Nanobody substitutions against a Tat pathway signal sequence domain protein

The target, a Tat pathway signal sequence domain protein: MKKIIFVFLILASAYSFAAQKTLRTVEKCRVTSRGMTKDGKRFANCVSLQSGKTFNFTGLVDQTYYKFSKGTVFKVYFYGNGNRNLTLETFDYIGN

The starting nanobody: EVQLVESGGGVVQPGGSLRLSCAASGFSISGYKMYWYRQAAGIERELIASISSSGSTAYVDSVKGRFTISRDNSENTMYLQMNSLRAEDTGLYYCASKLDYGYRYSGPPQYYWGQGTLVTVSS

The two are predicted to dock like this:
Amino acid sequence: MKKIIFVFLILASAYSFAAQKTLRTVEKCRVTSRGMTKDGKRFANCVSLQSGKTFNFTGLVDQTYYKFSKGTVFKVYFYGNGNRNLTLETFDYIGN
Amino acid sequence: EVQLVESGGGVVQPGGSLRLSCAASGFSISGYKMYWYRQAAGIERELIASISSSGSTAYVDSVKGRFTISRDNSENTMYLQMNSLRAEDTGLYYCASKLDYGYRYSGPPQYYWGQGTLVTVSS
């Protein structure tokens, strides 16, 4: 009885951690391009003004896609691995 | 009128815990993603945690494992449980929701913000 309950509590805790996403941030990311993939998904690319690395965000909704015009600088909050096929969580406008 | 009101801030020692609340009025949070931001003196607000309408969560590395965002749609309230607090966690904590209907017309997206609740971590 106690061992079974203890195992369930441990599994529930591990499950909760596995469901959490890690937010990543680029403080100033200048939009370099946007478009549509072959399967119809909207994307945007921006270059970090700090690192010079390019970040690719896919699956953009219309509201986000149309705000991400070339040359615009955003602070971006996102998740995913590496620098490609990232999911944008939200963003703050910085400037042009 | 949309209103977000944060509460539960205070002064704690390092390693302490606090539970913040964000009570919403003028809309139902059940359909919206909710956010916790914090602002240290002299810097811009930073997003630290988010929770989707279905309860999916995301955290910045600096708080992941220590902070837990949650929501209670029936009470129209969001929470932030903060454990293992550090001096770096000192700041004004804001809850937010993005209720933006005019994505191309009105310029940058508009967040609705609370007034903030102050958390001070000091010995």
């Amino acid at each position: 009885m106690k061992k079974i309950i203890f195992v369930f509590l441990i599994l529930a805790s591990a499950y909760s951690f596995a469901a959490q996403k890690t937010l990543r941030t680029v403080e100033k990311c200048r939009v370099t391009s946007r478009g549509m993939t072959k399967d119809g998904k909207r994307f945007a690319n921006c270059v970090s003004l700090q690192s010079g690395k390019t970040f690719n965000f896919t699956g953009l909704v219309d509201q986000t896609y149309y705000k991400f015009s070339k040359g615009t600088v955003f602070k971006v909050y996102f998740y995913g691995n590496g620098n490609r096929n990232l999911t944008l969580e939200t963003f703050d406008y910085i400037g042009n | 009128e949309v209103q977000l009101v944060e509460s539960g801030g205070g002064v704690v020692q390092p390693g302490g815990s606090l539970r913040l609340s964000c009570a919403a009025s003028g809309f139902s949070i059940s359909g919206y993603k909710m956010y916790w931001y914090r602002q240290a003196a002299g810097i811009e607000r930073e997003l630290i945690a988010s929770i989707s309408s279905s309860g999916s969560t995301a955290y910045v590395d600096s708080v992941k494992g220590r902070f837990t965002i949650s929501r209670d749609n029936s009470e129209n309230t969001m929470y932030l449980q903060m454990n293992s607090l550090r001096a770096e966690d000192t700041g004004l904590y804001y809850c937010a929701s993005k209720l933006d209907y005019g994505y191309r017309y009105s310029g940058p997206p508009q967040y609705y913000w609370g007034q903030g609740t102050l958390v001070t971590v000091s010995s």

The binder's CDR2 pairs backbone to backbone with the target loop at Lys21 and Leu23. Binder Lys33, Tyr35 and Ser50 gather around Glu89 on a target strand, while CDR3 reaches target Lys67, Thr90 and Phe91. Numbering is sequential along each chain and follows no antibody scheme. All structures and binding changes here are computed predictions, not measurements.

1. Tyr59→Gln changes a CDR2 residue that rests against target Gln20 and pairs with the backbone of target Lys21 and Leu23. Is predicted binding stronger or weaker than at the start? Weaker. The variant has no reliable pose, so its contacts are unknown. Glutamine could make the same backbone bonds, which suggests that the ring itself helps.

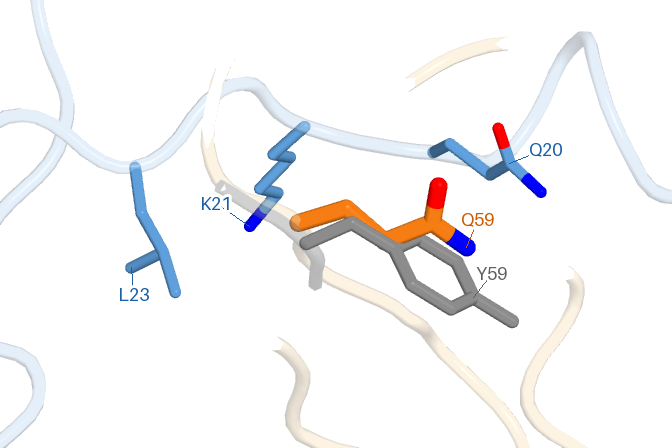
Tyr59→Gln, with the old side chain gray, the new one orange, and target Gln20, Lys21 and Leu23 blue. The close-ups each come from a single predicted structure, whose polar contacts are dashed; a bond that most other predictions lack is treated as absent in the text.

2. Lys33→Tyr replaces CDR1's salt bridge partner for target Glu89, and Tyr111→Phe removes a CDR3 hydroxyl bonded to target Thr90. Is this design predicted to be better, worse or tied? Worse. It cannot be placed on the target with confidence. Losing either polar contact could be responsible.

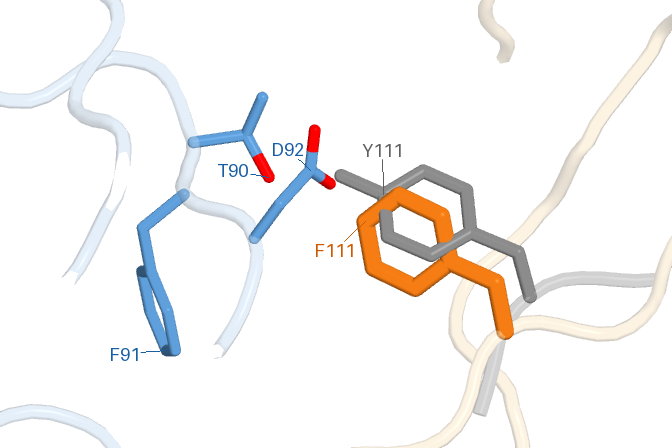
Tyr111→Phe beside target Thr90, Phe91 and Asp92.

3. Tyr103→Gln and Arg104→Ile alter CDR3, where the tyrosine grazes target Gln63 and the arginine has no lasting contact. What is the computed verdict? Neutral, so the start remains the best design so far. Binder Tyr35 replaces Ser50 in hydrogen bonding to target Glu89, and CDR3 loses contacts with target Lys67 and Phe91. Neither replaced side chain seems essential.

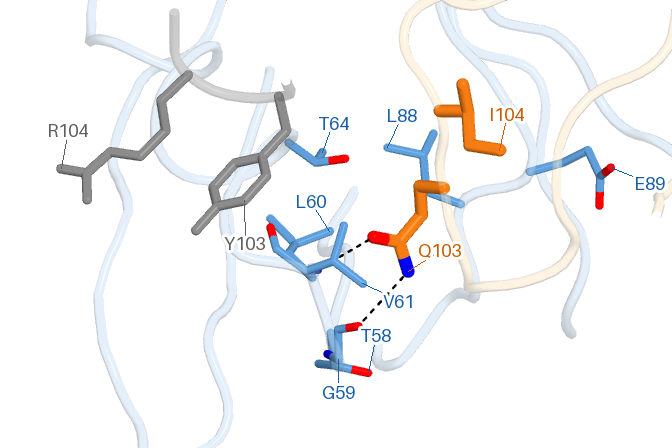
Tyr103→Gln and Arg104→Ile, with the old binder laid onto the new pose, near target Thr58 to Val61, Thr64, Leu88 and Glu89.

4. Tyr103→Gly removes the side chain that brushes target Gln63. Does this affect modelled binding? It doesn't appear to. Glycine makes no stable contact, and the hydrogen bond to target Glu89 again passes from binder Ser50 to Tyr35. The ring at position 103 probably contributes little.

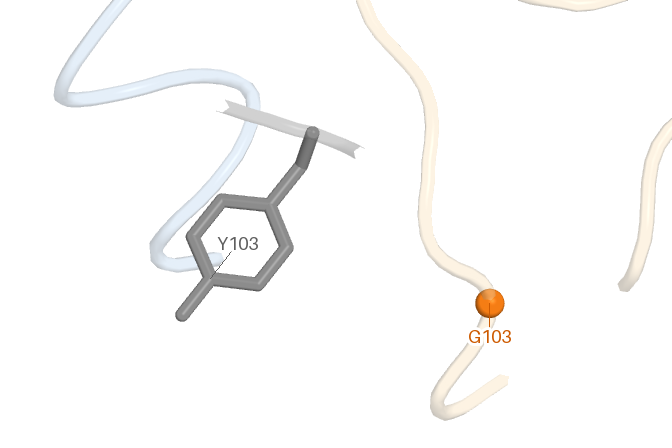
Tyr103→Gly, with the old binder laid onto the new pose and no target residue close enough to draw.

5. Arg104→Val, on its own, shortens a side chain with no steady partner on the target. Is the variant predicted to be a weaker or stronger partner? Apparently neither. Valine only skims target Gln63 and Lys67, so this position seems too peripheral for its charge to matter.

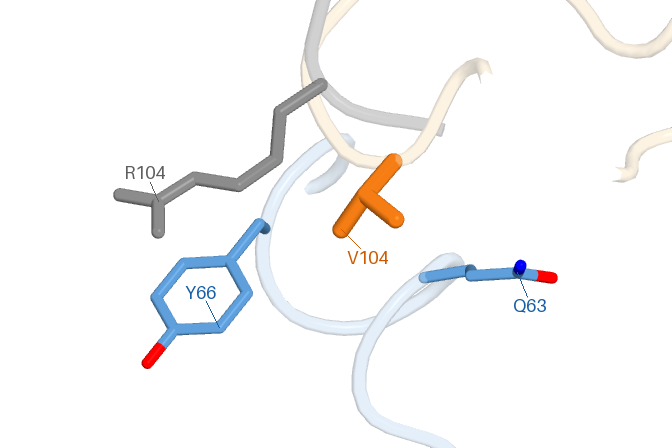
Arg104→Val near target Gln63 and Tyr66.

6. Tyr103→Leu comes with Gly107→Trp in CDR3. The tyrosine grazes target Gln63, and the glycine backbone hydrogen bonds to target Lys67. Is this predicted to be the better binder? No, it is comparable, and the start stays in place. Leu103 makes only glancing contact, Trp107 lies against target Lys67, Thr72, Phe74 and Tyr93, and binder Thr57 gains bonds to target Ala19. The added contacts bring no clear benefit.

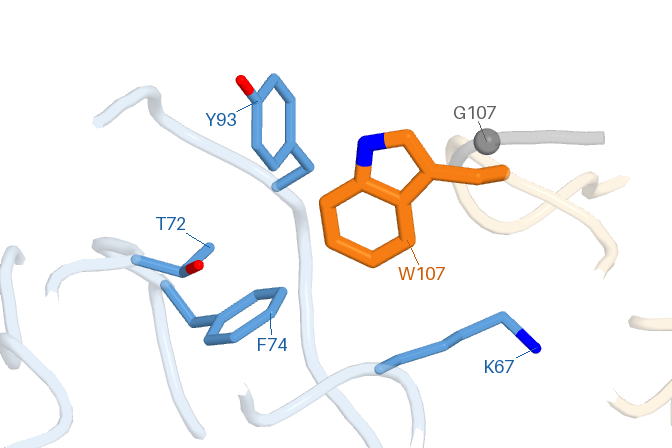
Gly107→Trp with target Lys67, Thr72, Phe74 and Tyr93.

7. Gln110→Pro changes a CDR3 residue with no persistent target contact. Is predicted binding stronger or weaker? Much stronger, making this the best design so far. Proline only brushes target Thr90, but the pose shifts. Binder Tyr35 bonds to target Glu89, binder Lys98 reaches that residue's backbone, and binder Tyr101 settles on target Val61. Hydrogen bonds from binder Ser50, Gly107 and Tyr111 to target Glu89, Lys67 and Thr90, respectively, are lost. Proline restricts the backbone and may hold CDR3 in a shape that fits better.

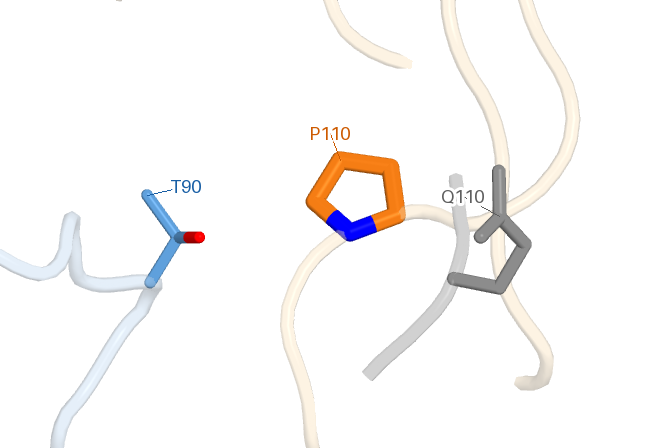
Gln110→Pro near target Thr90, with the old binder laid onto the new pose.

8. With Pro110 carried forward, Pro108→Leu replaces a CDR3 residue resting on target Gln63. Does the prediction come out better, worse or tied? Worse. Leucine touches target Val61 as well as Gln63, but binder Tyr101 leaves target Val61 and binder Ser106 loses its bond to the backbone of target Thr58. Leucine may displace its neighbours or loosen the loop.

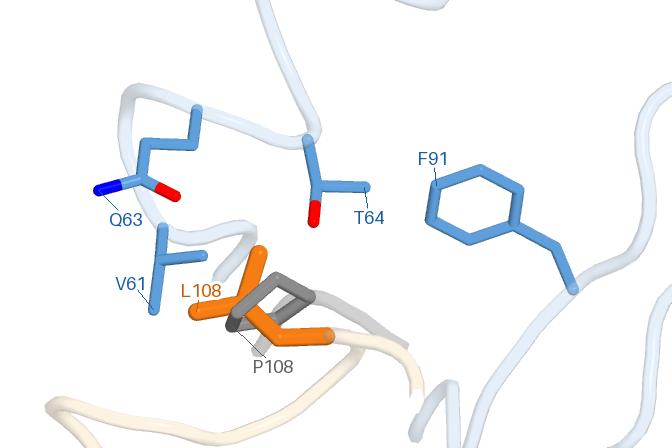
Pro108→Leu among target Val61, Gln63, Thr64 and Phe91.

9. Thr57→Phe alters a CDR2 residue whose backbone pairs with target Ala19 and Lys21, and whose hydroxyl also bonds to that alanine's backbone. What is the modelled verdict? Detrimental. Phenylalanine loses these bonds and merely grazes target Ala18, Ala19 and Lys21. A bulky ring probably suits this close backbone pairing poorly.

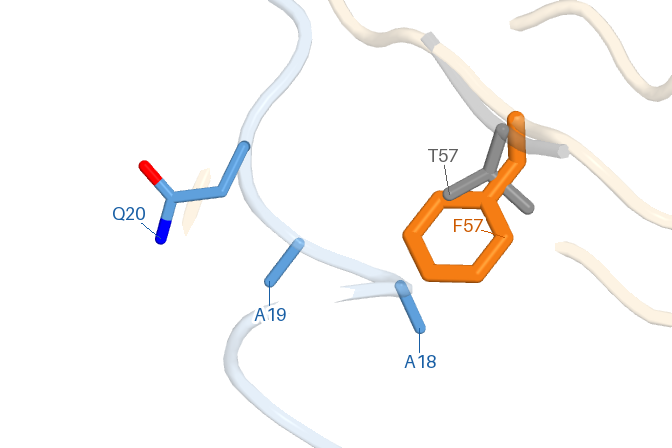
Thr57→Phe beside target Ala18, Ala19 and Gln20.

10. Pro109→Gly removes a CDR3 ring that sits against target Phe91. Does this affect binding? It seems to: predicted binding weakens greatly. Glycine just reaches target Thr90, while binder Ser50, Tyr101 and Ser106 lose contacts with target Glu89, Val61 and Thr58, respectively. Lost nonpolar packing and a floppier loop are both plausible causes.

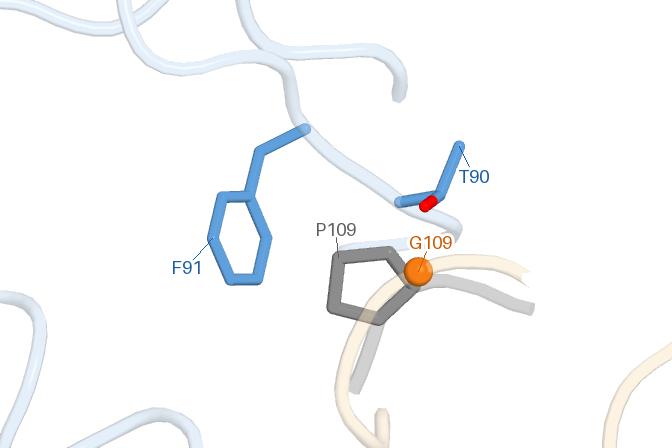
Pro109→Gly with target Thr90 and Phe91.

11. Lys33→Tyr is paired with Gly107→Thr. The lysine forms the salt bridge to target Glu89, and the glycine backbone now bonds to target Thr64. Is the variant expected to be a weaker or stronger partner? Far weaker, it appears. Tyr33 only skims target Tyr79 and Glu89, and Thr107 leans on target Val61. Losing the charge pair is a likely cost, but the substitutions cannot be judged separately.

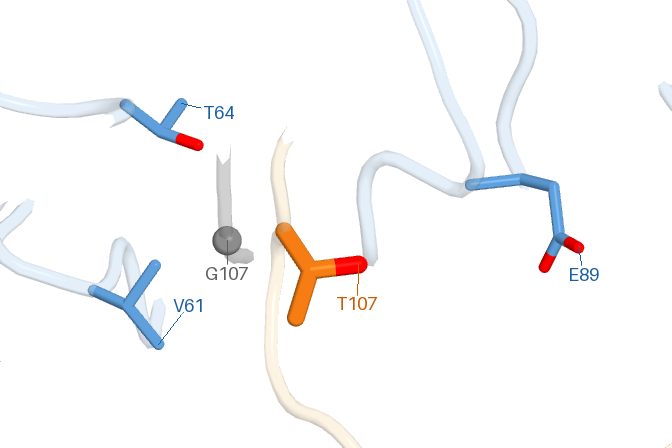
Gly107→Thr near target Val61, Thr64 and Glu89.

12. Tyr101→Arg replaces a CDR3 residue that covers target Val61 and hydrogen bonds to target Gln63. Is this predicted to be the better binder? No, it is predicted worse. Arginine finds no steady partner, and the backbone of binder Ser106 loses its bond to target Thr64. The nonpolar valine probably suits a ring better than a flexible, charged chain.

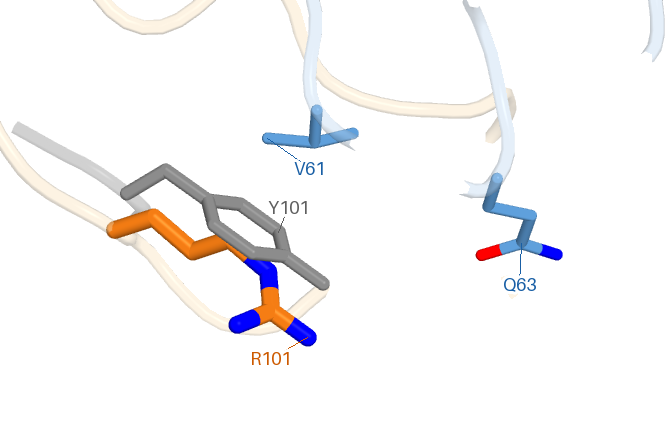
Tyr101→Arg with target Val61 and Gln63.

13. Lys98→Ala and Pro109→Leu both fall in CDR3. The lysine bonds to the backbone of target Glu89, and the proline rests on target Phe91. Is computed binding stronger or weaker? Stronger, so both join Pro110 in the best design so far. Ala98 has no lasting contact, while Leu109 keeps the packing on target Phe91. Among other shifts, binder Ser50 takes over from Tyr35 in bonding to target Glu89, and binder Tyr35 and Ser106 meet target Thr90 and Thr87, respectively. Leucine may fit the aromatic ring better, though neither substitution is tested alone.

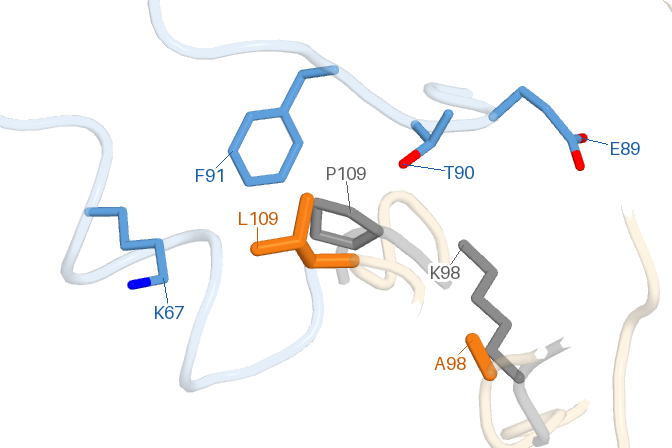
Pro109→Leu and Lys98→Ala with target Lys67, Glu89, Thr90 and Phe91.

14. Tyr105→Ser shrinks a CDR3 residue in light contact with target Gly59 and Val61. Is the predicted result better, worse or a tie? Worse. Serine grazes the same residues plus target Thr87 and Leu88. Binder Ser106 trades packing on target Thr87 for contacts with target Leu60 and Leu88. These changes do not readily explain the loss.

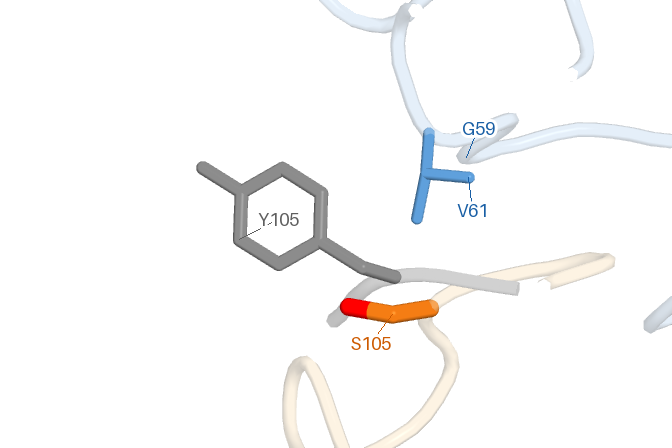
Tyr105→Ser near target Gly59 and Val61.

15. Ser106→Tyr and Gly107→Tyr enlarge adjacent CDR3 residues. The serine bonds to the backbone of target Thr58, Gly59 and Val61 and nestles against target Thr87 and Leu88. The glycine backbone bonds to target Thr64 and Leu88. What is the predicted verdict? Strongly detrimental. Those bonds vanish, leaving Tyr106 brushing target Val61 and Gln63, and Tyr107 against target Gln63 and Lys67. Together the rings probably keep the loop from approaching closely.

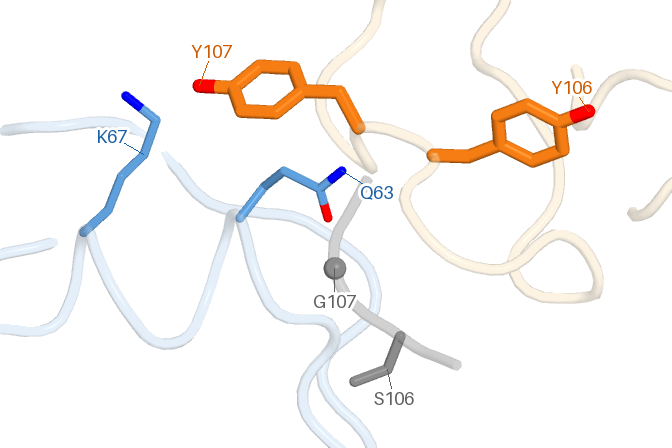
Ser106→Tyr and Gly107→Tyr near target Gln63 and Lys67, with the old binder laid onto the new pose.

16. Ser50→Leu changes a CDR2 residue that touches and hydrogen bonds to target Glu89. Does this affect modelled binding? It seems to, weakening it sharply. Leucine presses on target Leu23 and Glu89. Binder Tyr35 picks up a bond to that glutamate but leaves target Thr90, and binder Ser56 loses its bond to target Lys21. A larger, nonpolar group likely crowds the charged carboxylate.

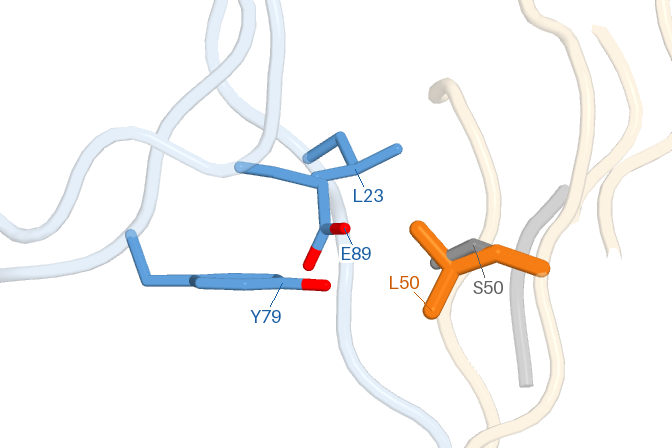
Ser50→Leu among target Leu23, Tyr79 and Glu89.

17. Tyr101→Trp enlarges the ring lying on target Val61. Is the variant a weaker or stronger partner in the prediction? Apparently neither, so tyrosine stays. Tryptophan keeps the same packing. Taken with the arginine result, this suggests that the position needs a broad nonpolar face, which either ring supplies.

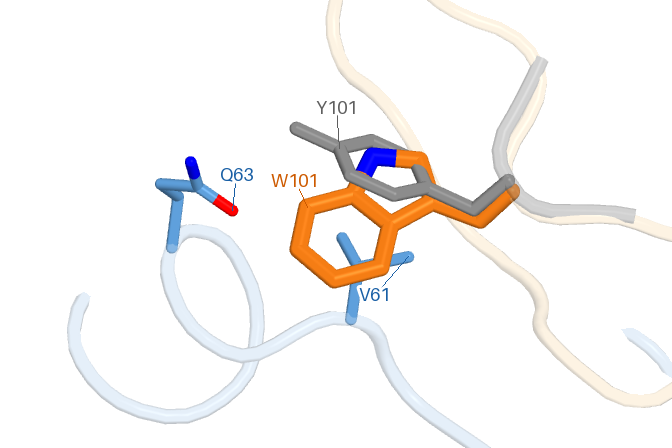
Tyr101→Trp with target Val61 and Gln63.

18. Tyr35→Asn replaces the CDR1 ring against target Glu89 and Thr90, while Thr57→Glu alters a residue paired with the backbone of target Lys21. Is this predicted to be the better binder? No, it is predicted far worse. No dependable pose emerges. Lost ring packing or disturbed backbone pairing could explain the result, but the two cannot be separated.

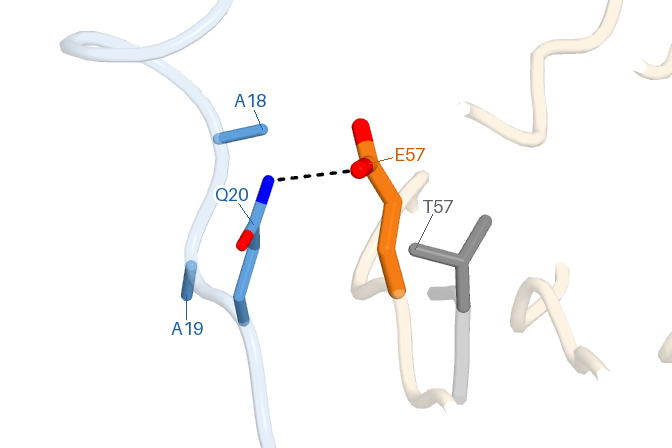
Thr57→Glu beside target Ala18, Ala19 and Gln20.

Design 13 is the best overall. It carries Lys98→Ala, Pro109→Leu and Gln110→Pro, has a confidently modelled interface, and is predicted to bind far better than the start.

Its sequence: EVQLVESGGGVVQPGGSLRLSCAASGFSISGYKMYWYRQAAGIERELIASISSSGSTAYVDSVKGRFTISRDNSENTMYLQMNSLRAEDTGLYYCASALDYGYRYSGPLPYYWGQGTLVTVSS

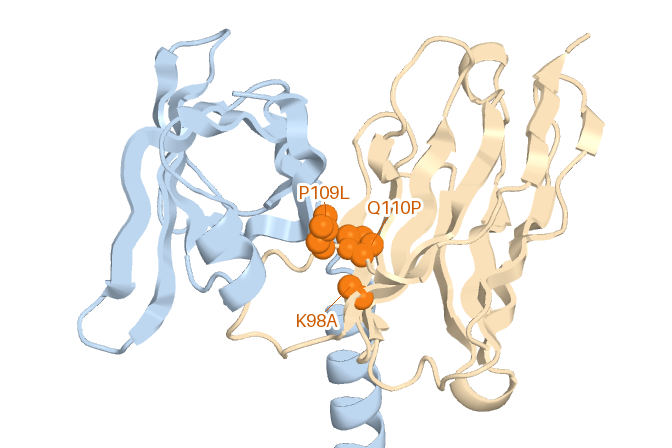
The final complex, with the target pale blue, the binder pale orange, and side chains that differ from the start as orange spheres.

Around target Glu89, the predictions favor a positive charge at binder position 33, a small polar side chain at 50 and tyrosine at 35, although only position 50 is tested alone. Along target Gln20 to Leu23, they favor binder Thr57 and Tyr59 for backbone pairing. Binder Ala58 and framework residues Leu47, Val60 and Lys64 also pack there but are never varied.

In CDR3, the predictions favor an aromatic ring at 101 against target Val61, a nonpolar side chain at 109 against target Phe91, tyrosine at 105, and prolines at 108 and 110 that probably shape the loop. With Pro110 present, small residues at 106 and 107 appear to let the loop hydrogen bond closely to the target. Positions 103 and 104 tolerate change, at least in the starting design. The predictions argue against bulk at 50, 57 or the 106–107 pair, arginine at 101, and glycine at 109.